# Mutating a minibinder against a DUF4194 domain-containing protein

The starting design is a 67-residue minibinder that lays its second and third helices against a DUF4194 domain-containing protein.

Target: MADNNTPEITPWSFLLDSEAENYFAKIDYALKNGKHIQQWKEQTWWFRFIANNEDSLKQYYRSYFGVRLEYGGETDQKYYYLDFMPDSRGNIPLDNRHFLQNEFVIVGFMLYKTIYIDNYIELASIKAFQRMLRQDYEELKEGLFRVLAKAKNINVTQMNEHKMDSVVLSAMKAFEKLGWVELQEDTFEVLPSFQRLPRLYADYISNINDWLKTESVK

Starting design: SRREELLARLSPEDRAIADAFEKVAESSLREFAEHNDDDDEDAQEYAREFIEEFRENLYEFLLARNR

Structure prediction before any mutation:
């Protein structure tokens, strides 16, 4: 006969893990603030706790907060996050239901394009990235100004290189809060969870050059 | 004492969950203090309200299992 002593998995079973006292509060706070958690430095312990208690935590977040604990990536590139819905309930702050400002998404497209489409794989400086947007994408710059101005709901004549540099910096900080990058002064490292961006916006990323060129001739 | 009466009704496994929750609740309060200004009464009140709701949900669940 099957072993009848196997514990039933409940929304609260994760509390029986001896590491819950050490990690759950930190994990819960981070997830509810929109952070993606992956095998990176100290997050590795958080990642393992989530993986060891995945079924219980999925039930917990669904039952009491109306959100889904989800993952992306595979193996050493796997990451966890909370998938918020517009009508989610519970103590999740309303600010954290707004995923990203539109202008930050556009910066994310350019970062992805620069590193993975145009193969600037060694890019690791915010200032270098800002310079590339100003100088190495000259053909696309007018289109980029137009889409950024539209995203910020301002007139395109109000957009300039200094404002674009500021939007880039703010976007990189927002990406750090999400766990998509790690920042140290002017340097950054792209983390596995950044791949959620193309999962969300595949159509835009695959057409980004054409889109920006079209915006440039207007 | 109401709490003591509820705890007395729990199976050993469910009592272990309740005990573990109280440890996690203490850790959660420390986490909010570390990430918020210690003098910010609104942040402290938010943390206490979160823990109270968490406790109510847990004990409601445990009571239903041990009727």
């Amino acid at each position: 006969m099957a072993d009848n002593n196997t514990p039933e998995i409940t929304p609260w079973s994760f509390l029986l893990d001896s590491e819950a006292e050490n990690y759950f509060a930190k994990i819960d706070y981070a997830l509810k603030n929109g952070k993606h958690i992956q095998q990176w430095k100290e997050q590795t312990w958080w990642f393992r706790f989530i993986a060891n208690n995945e079924d219980s935590l999925k039930q917990y977040y669904r039952s009491y907060f109306g959100v889904r604990l989800e993952y992306g990536g595979e193996t050493d590139q796997k990451y966890y996050y909370l998938d918020f819905m517009p009508d989610s309930r519970g103590n999740i702050p309303l600010d954290n239901r707004h995923f990203l400002q539109n202008e930050f998404v556009i910066v994310g497209f350019m970062l992805y394009k620069t590193i993975y489409i145009d193969n600037y794989i060694e890019l690791a400086s915010i200032k270098a990235f800002q310079r590339m947007l100003r100088q190495d994408y000259e053909e696309l710059k007018e289109g980029l100004f137009r889409v950024l101005a539209k995203a910020k709901n301002i007139n395109v004549t109000q957009m300039n290189e200094h404002k674009m540099d500021s939007v880039v910096l703010s976007a990189m900080k927002a990406f750090e809060k999400l766990g998509w990058v790690e920042l140290q002064e002017d340097t950054f490292e792209v983390l596995p969870s950044f791949q959620r961006l193309p999962r969300l916006y595949a159509d835009y990323i695959s057409n980004i050059n054409d889109w920006l060129k079209t915006e440039s001739v207007k | 004492s109401r709490r003591e009466e509820l705890l007395a009704r729990l199976s050993p496994e469910d009592r272990a969950i309740a005990d573990a929750f109280e440890k996690v609740a203490e850790s959660s309060l420390r986490e909010f203090a570390e990430h918020n200004d210690d003098d910010d009464e609104d942040a402290q009140e938010y943390a206490r309200e979160f823990i109270e709701e968490f406790r109510e949900n847990l004990y409601e669940f445990l009571l239903a299992r041990n009727r």

Binder helix 2 runs from target L15 and L16, covered by I17, to target Y29, met by H35. On helix 3, F54, N57, L58 and F61 gather around target W12, while R65 forms a salt bridge with target E8. Nothing here has been tested at the bench: both the structures and the effects on binding are computed.

## A20I and F32L

Together, A20I and F32L are predicted to destabilize the complex severely. Binder A20 sits against target L15, and F32 only grazes target Y29. The mutant cannot be placed reliably, so there are no new contacts to inspect. Isoleucine may be too bulky for the alanine's space, but either mutation could be responsible.

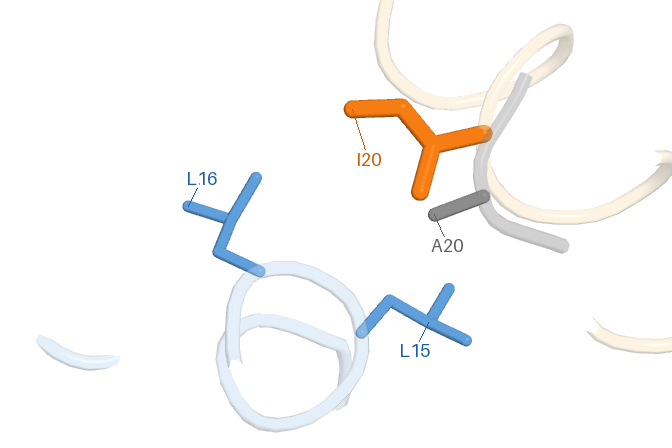
A20I beside target L15 and L16, with the old side chain in gray, the new one in orange and target residues in blue. Dashes in these pictures mark polar contacts in a single prediction; the description keeps to bonds found in a majority of the models.

## I17K and F61Y

The mutant carrying I17K and F61Y is inferior to the start by the score. Lysine keeps the isoleucine's contact with target L16 but loses L15. Tyrosine stays on target W12 but gives up T10 and P11. Both sites lose packing, so I would not blame either alone.

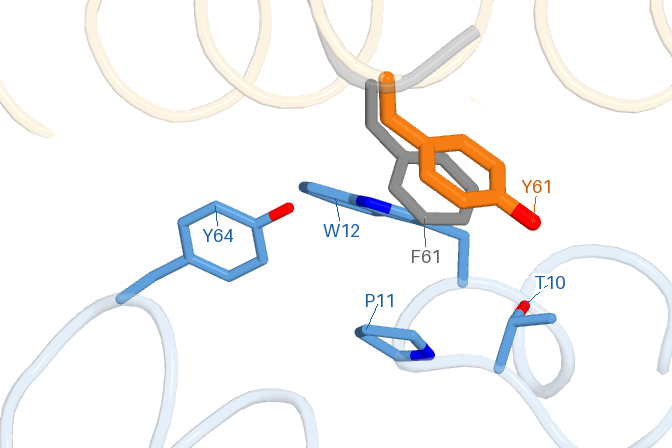
F61Y with target T10, P11, W12 and Y64.

## E13R

E13R is computed to be favorable. The glutamate on helix 2 hardly reaches target L16, whereas arginine rests against it and hydrogen bonds to the backbone of target E8. Elsewhere, binder I17 picks up target W12, and S27 loses its hydrogen bond to the backbone of target E21. A longer side chain that can donate hydrogen bonds plausibly suits this spot. This becomes the working design.

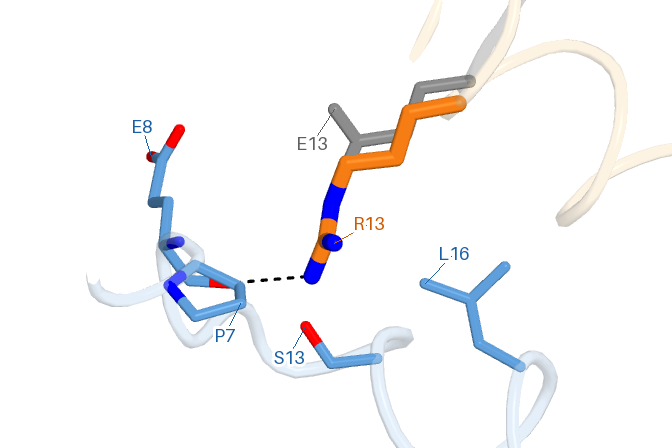
E13R among target P7, E8, S13 and L16.

## S28Y and E31V

Adding S28Y and E31V is predicted to stabilize the complex. Where serine only brushes target A25, tyrosine reaches from helix 2 to target F24, A25 and D28, hydrogen bonding to the aspartate. Valine keeps the glutamate's packing on target A25, K26 and Y29 but gives up the salt bridge to K26. Binder V24 also loses target F24. The tyrosine looks like the likelier source of the gain, though this pair cannot separate the two. Both are kept.

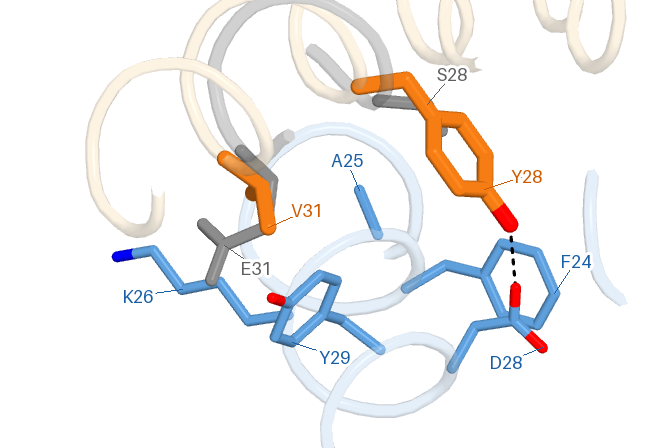
E31V and S28Y with target F24, A25, K26, D28 and Y29.

## F21N

By the score, F21N is superior to the working design. The phenylalanine on helix 2 makes only marginal contact with target L15, and asparagine is similarly peripheral to target W12 and L15. Binder Y28 even loses target F24. The contacts do not explain the gain, but N21 is carried forward.

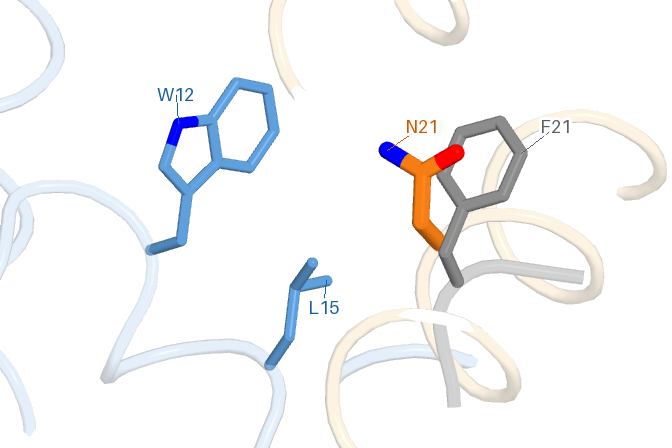
F21N near target W12 and L15.

## N57D and R65A

N57D with R65A is computed to be neutral. Aspartate lies against target W12 and Y64 as asparagine does, while alanine removes the salt bridge to target E8. Binder R13 gains target P7, and I17 loses target W12. The salt bridge seems dispensable here, as exposed ones often are. Neither mutation is kept.

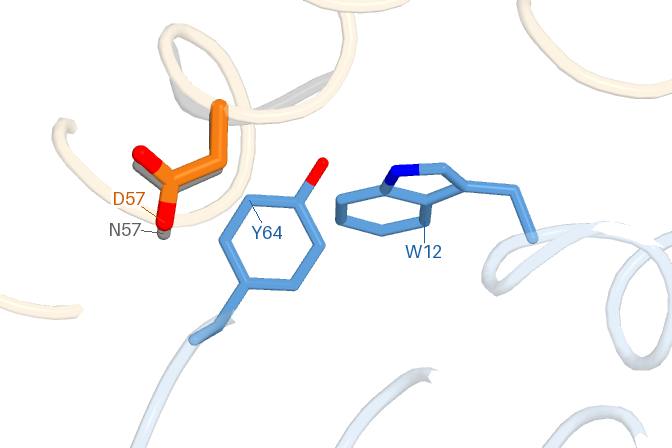
N57D with target W12 and Y64.

## I17V and S27A

Combining I17V and S27A leaves predicted stability about the same. The shorter valine loses target W12 but still covers L15 and L16, which may be what matters most. At binder position 27, serine and alanine both just skim target E21 and A25. The working design stays as it is.

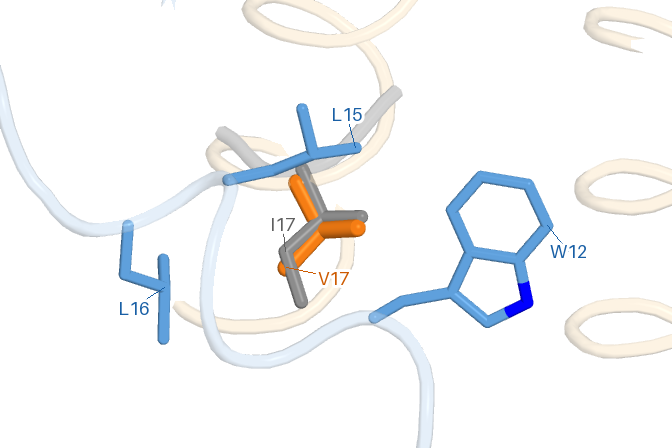
I17V beside target W12, L15 and L16.

## E53D

E53D ties with the working design by the score and is not adopted. This helix 3 glutamate has only a glancing contact with target N91, and aspartate has no consistent partner. There appears to be little to lose.

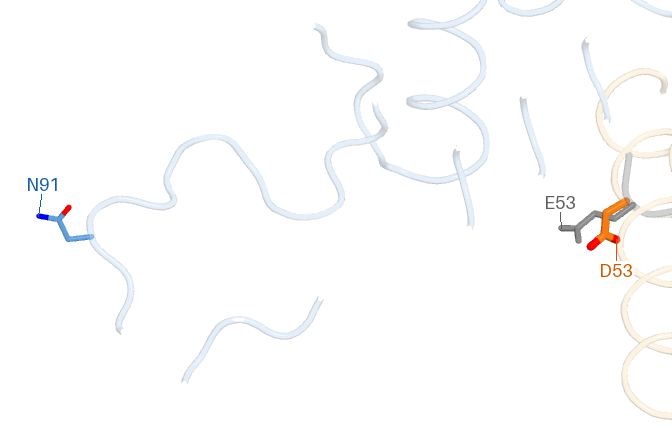
E53D near target N91.

## R13Q and F61L

The computed effect of R13Q plus F61L is negligible. Glutamine keeps target L16 but drops the backbone hydrogen bond to E8. Leucine trades target T10, P11 and W12 for P7 and I9. Binder I17 gains target I9, A64 gains target P7, and R65 swaps its salt bridge for a hydrogen bond to the P7 backbone. The target's N-terminal loop may be rearranging to offset the losses. Neither mutation is retained.

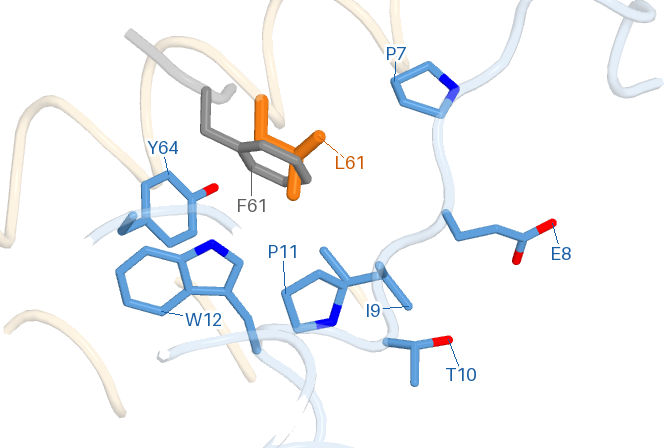
F61L with target P7 through W12, and Y64.

## Y46F

Y46F is predicted neither to stabilize nor to destabilize the complex. The tyrosine on helix 3 hydrogen bonds to the backbone of target N91 and leans on P93. Phenylalanine loses the bond but touches both residues, suggesting that the ring is enough. The working design keeps Y46.

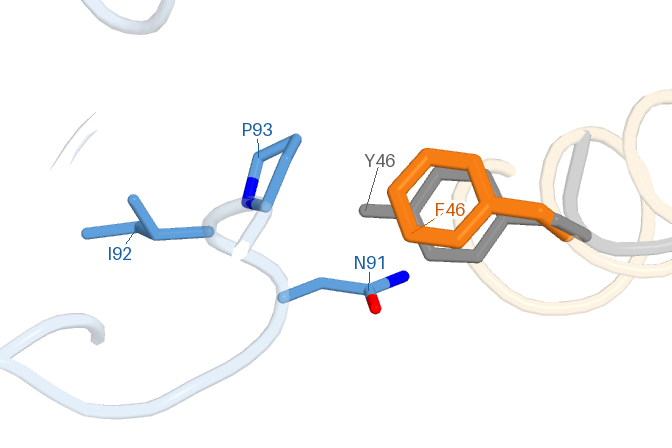
Y46F beside target N91, I92 and P93.

## R13E

The reversion R13E comes out about level by the score. Glutamate loses the hydrogen bond to target E8 but now packs against target L16. Arginine stays, although its earlier advantage seems to depend on the surrounding sequence.

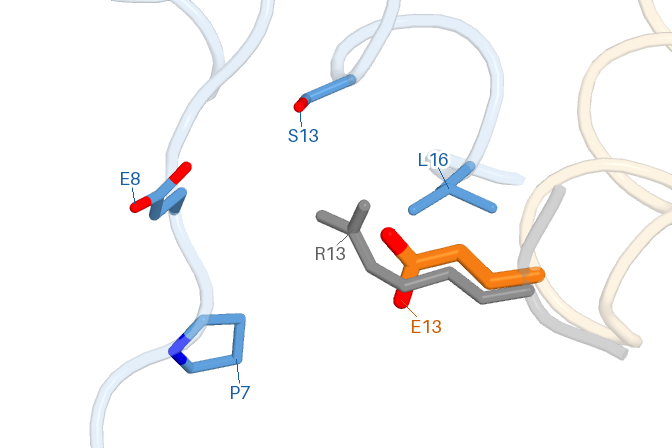
R13E among target P7, E8, S13 and L16.

## Y28F

Y28F is computed to be strongly unfavorable. Tyrosine contacts target A25 and hydrogen bonds to target D28, and without its hydroxyl no dependable binding mode emerges. I infer that this aspartate needs a polar partner when a ring sits beside it. The same substitution is tolerated at binder position 46, so a hydroxyl's value depends on its surroundings.

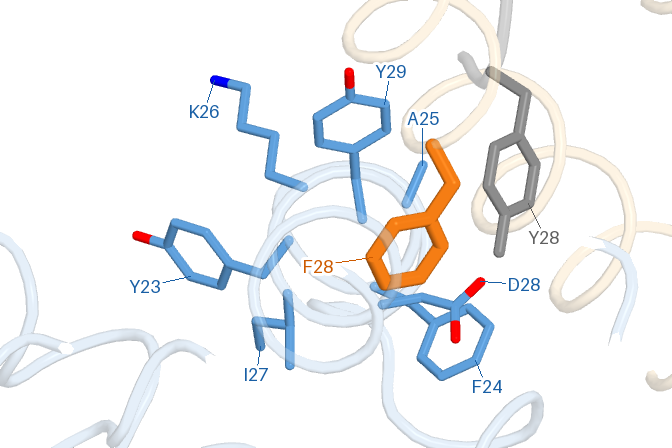
Y28F laid onto the working design's pose, with target Y23 through Y29.

## Y28F and F54M

Pairing Y28F with F54M is predicted to destabilize the complex. Binder F28 retains only target A25, and methionine keeps target F24 but loses W12. Binder V31 and H35 come off target Y29, and V31 also leaves A25, while N21 gains target L15 and S27 gains target E21. The penalty is milder than for Y28F alone, so it does not show that methionine is harmful. Both mutations are dropped.

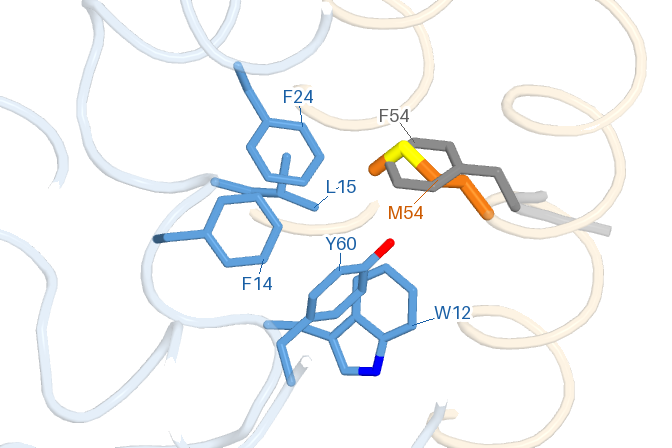
F54M with target W12, F14, L15, F24 and Y60.

## F54Y

F54Y makes no appreciable difference to predicted stability and is not kept. Either ring spans target W12 and F24, so there seems to be room for a hydroxyl. Binder N21 gains target L15 and K23 forms a salt bridge with target E21, while I17 loses target W12.

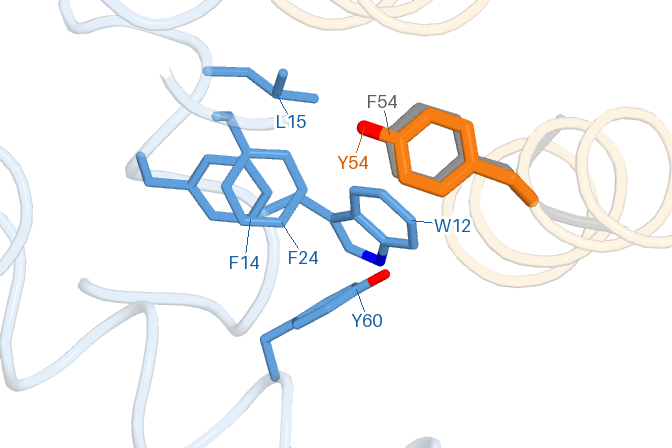
F54Y with target W12, F14, L15, F24 and Y60.

## I17S

I17S is far inferior by the score. Isoleucine covers target W12, L15 and L16, whereas the serine mutant has no trustworthy placement. With valine tolerated and lysine part of an unfavorable pair, the simplest reading is that this patch needs a hydrophobic partner.

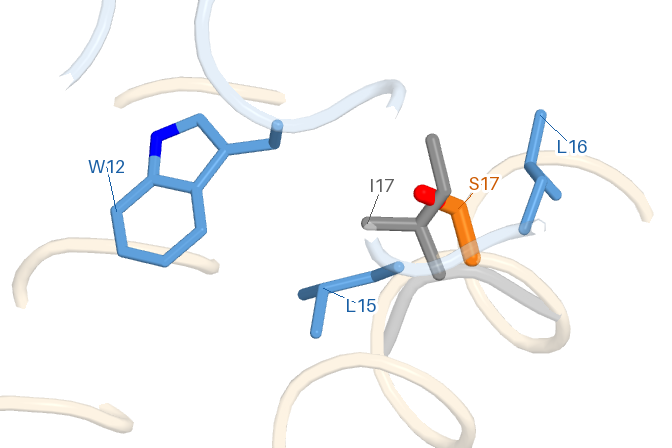
I17S laid onto the working design's pose, with target W12, L15 and L16.

## The design with E13R, F21N, S28Y and E31V

The best design carries these four helix 2 mutations. It is far superior to the start by the score, and its interface is predicted with confidence.

Final design: SRREELLARLSPRDRAIADANEKVAESYLRVFAEHNDDDDEDAQEYAREFIEEFRENLYEFLLARNR

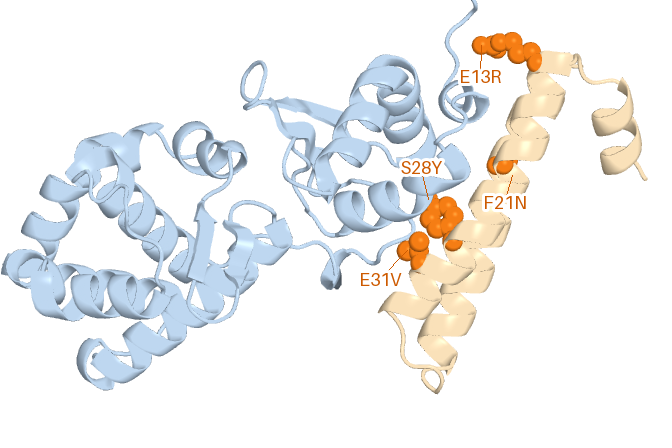
The final complex, with the target in pale blue, the binder in pale orange and the mutated side chains as orange spheres.

## What this target wants

The predictions most clearly favor two features on binder helix 2: a branched hydrophobic residue at 17, against target L15 and L16, and tyrosine at 28, hydrogen bonding to target D28. They also favor asparagine over phenylalanine at 21, for unclear reasons. Arginine at 13 helps in only one background, and valine at 31 is supported only alongside Y28.

On helix 3, binder F54, N57, L58 and F61 surround target W12 in the model. Either phenylalanine or tyrosine serves at 46 and 54, and positions 27, 53 and 65 appear forgiving.

The predictions argue against a small polar residue at 17 and against removing the hydroxyl at 28. The pairs A20I with F32L and I17K with F61Y are also disfavored, though the responsible member of each remains unknown.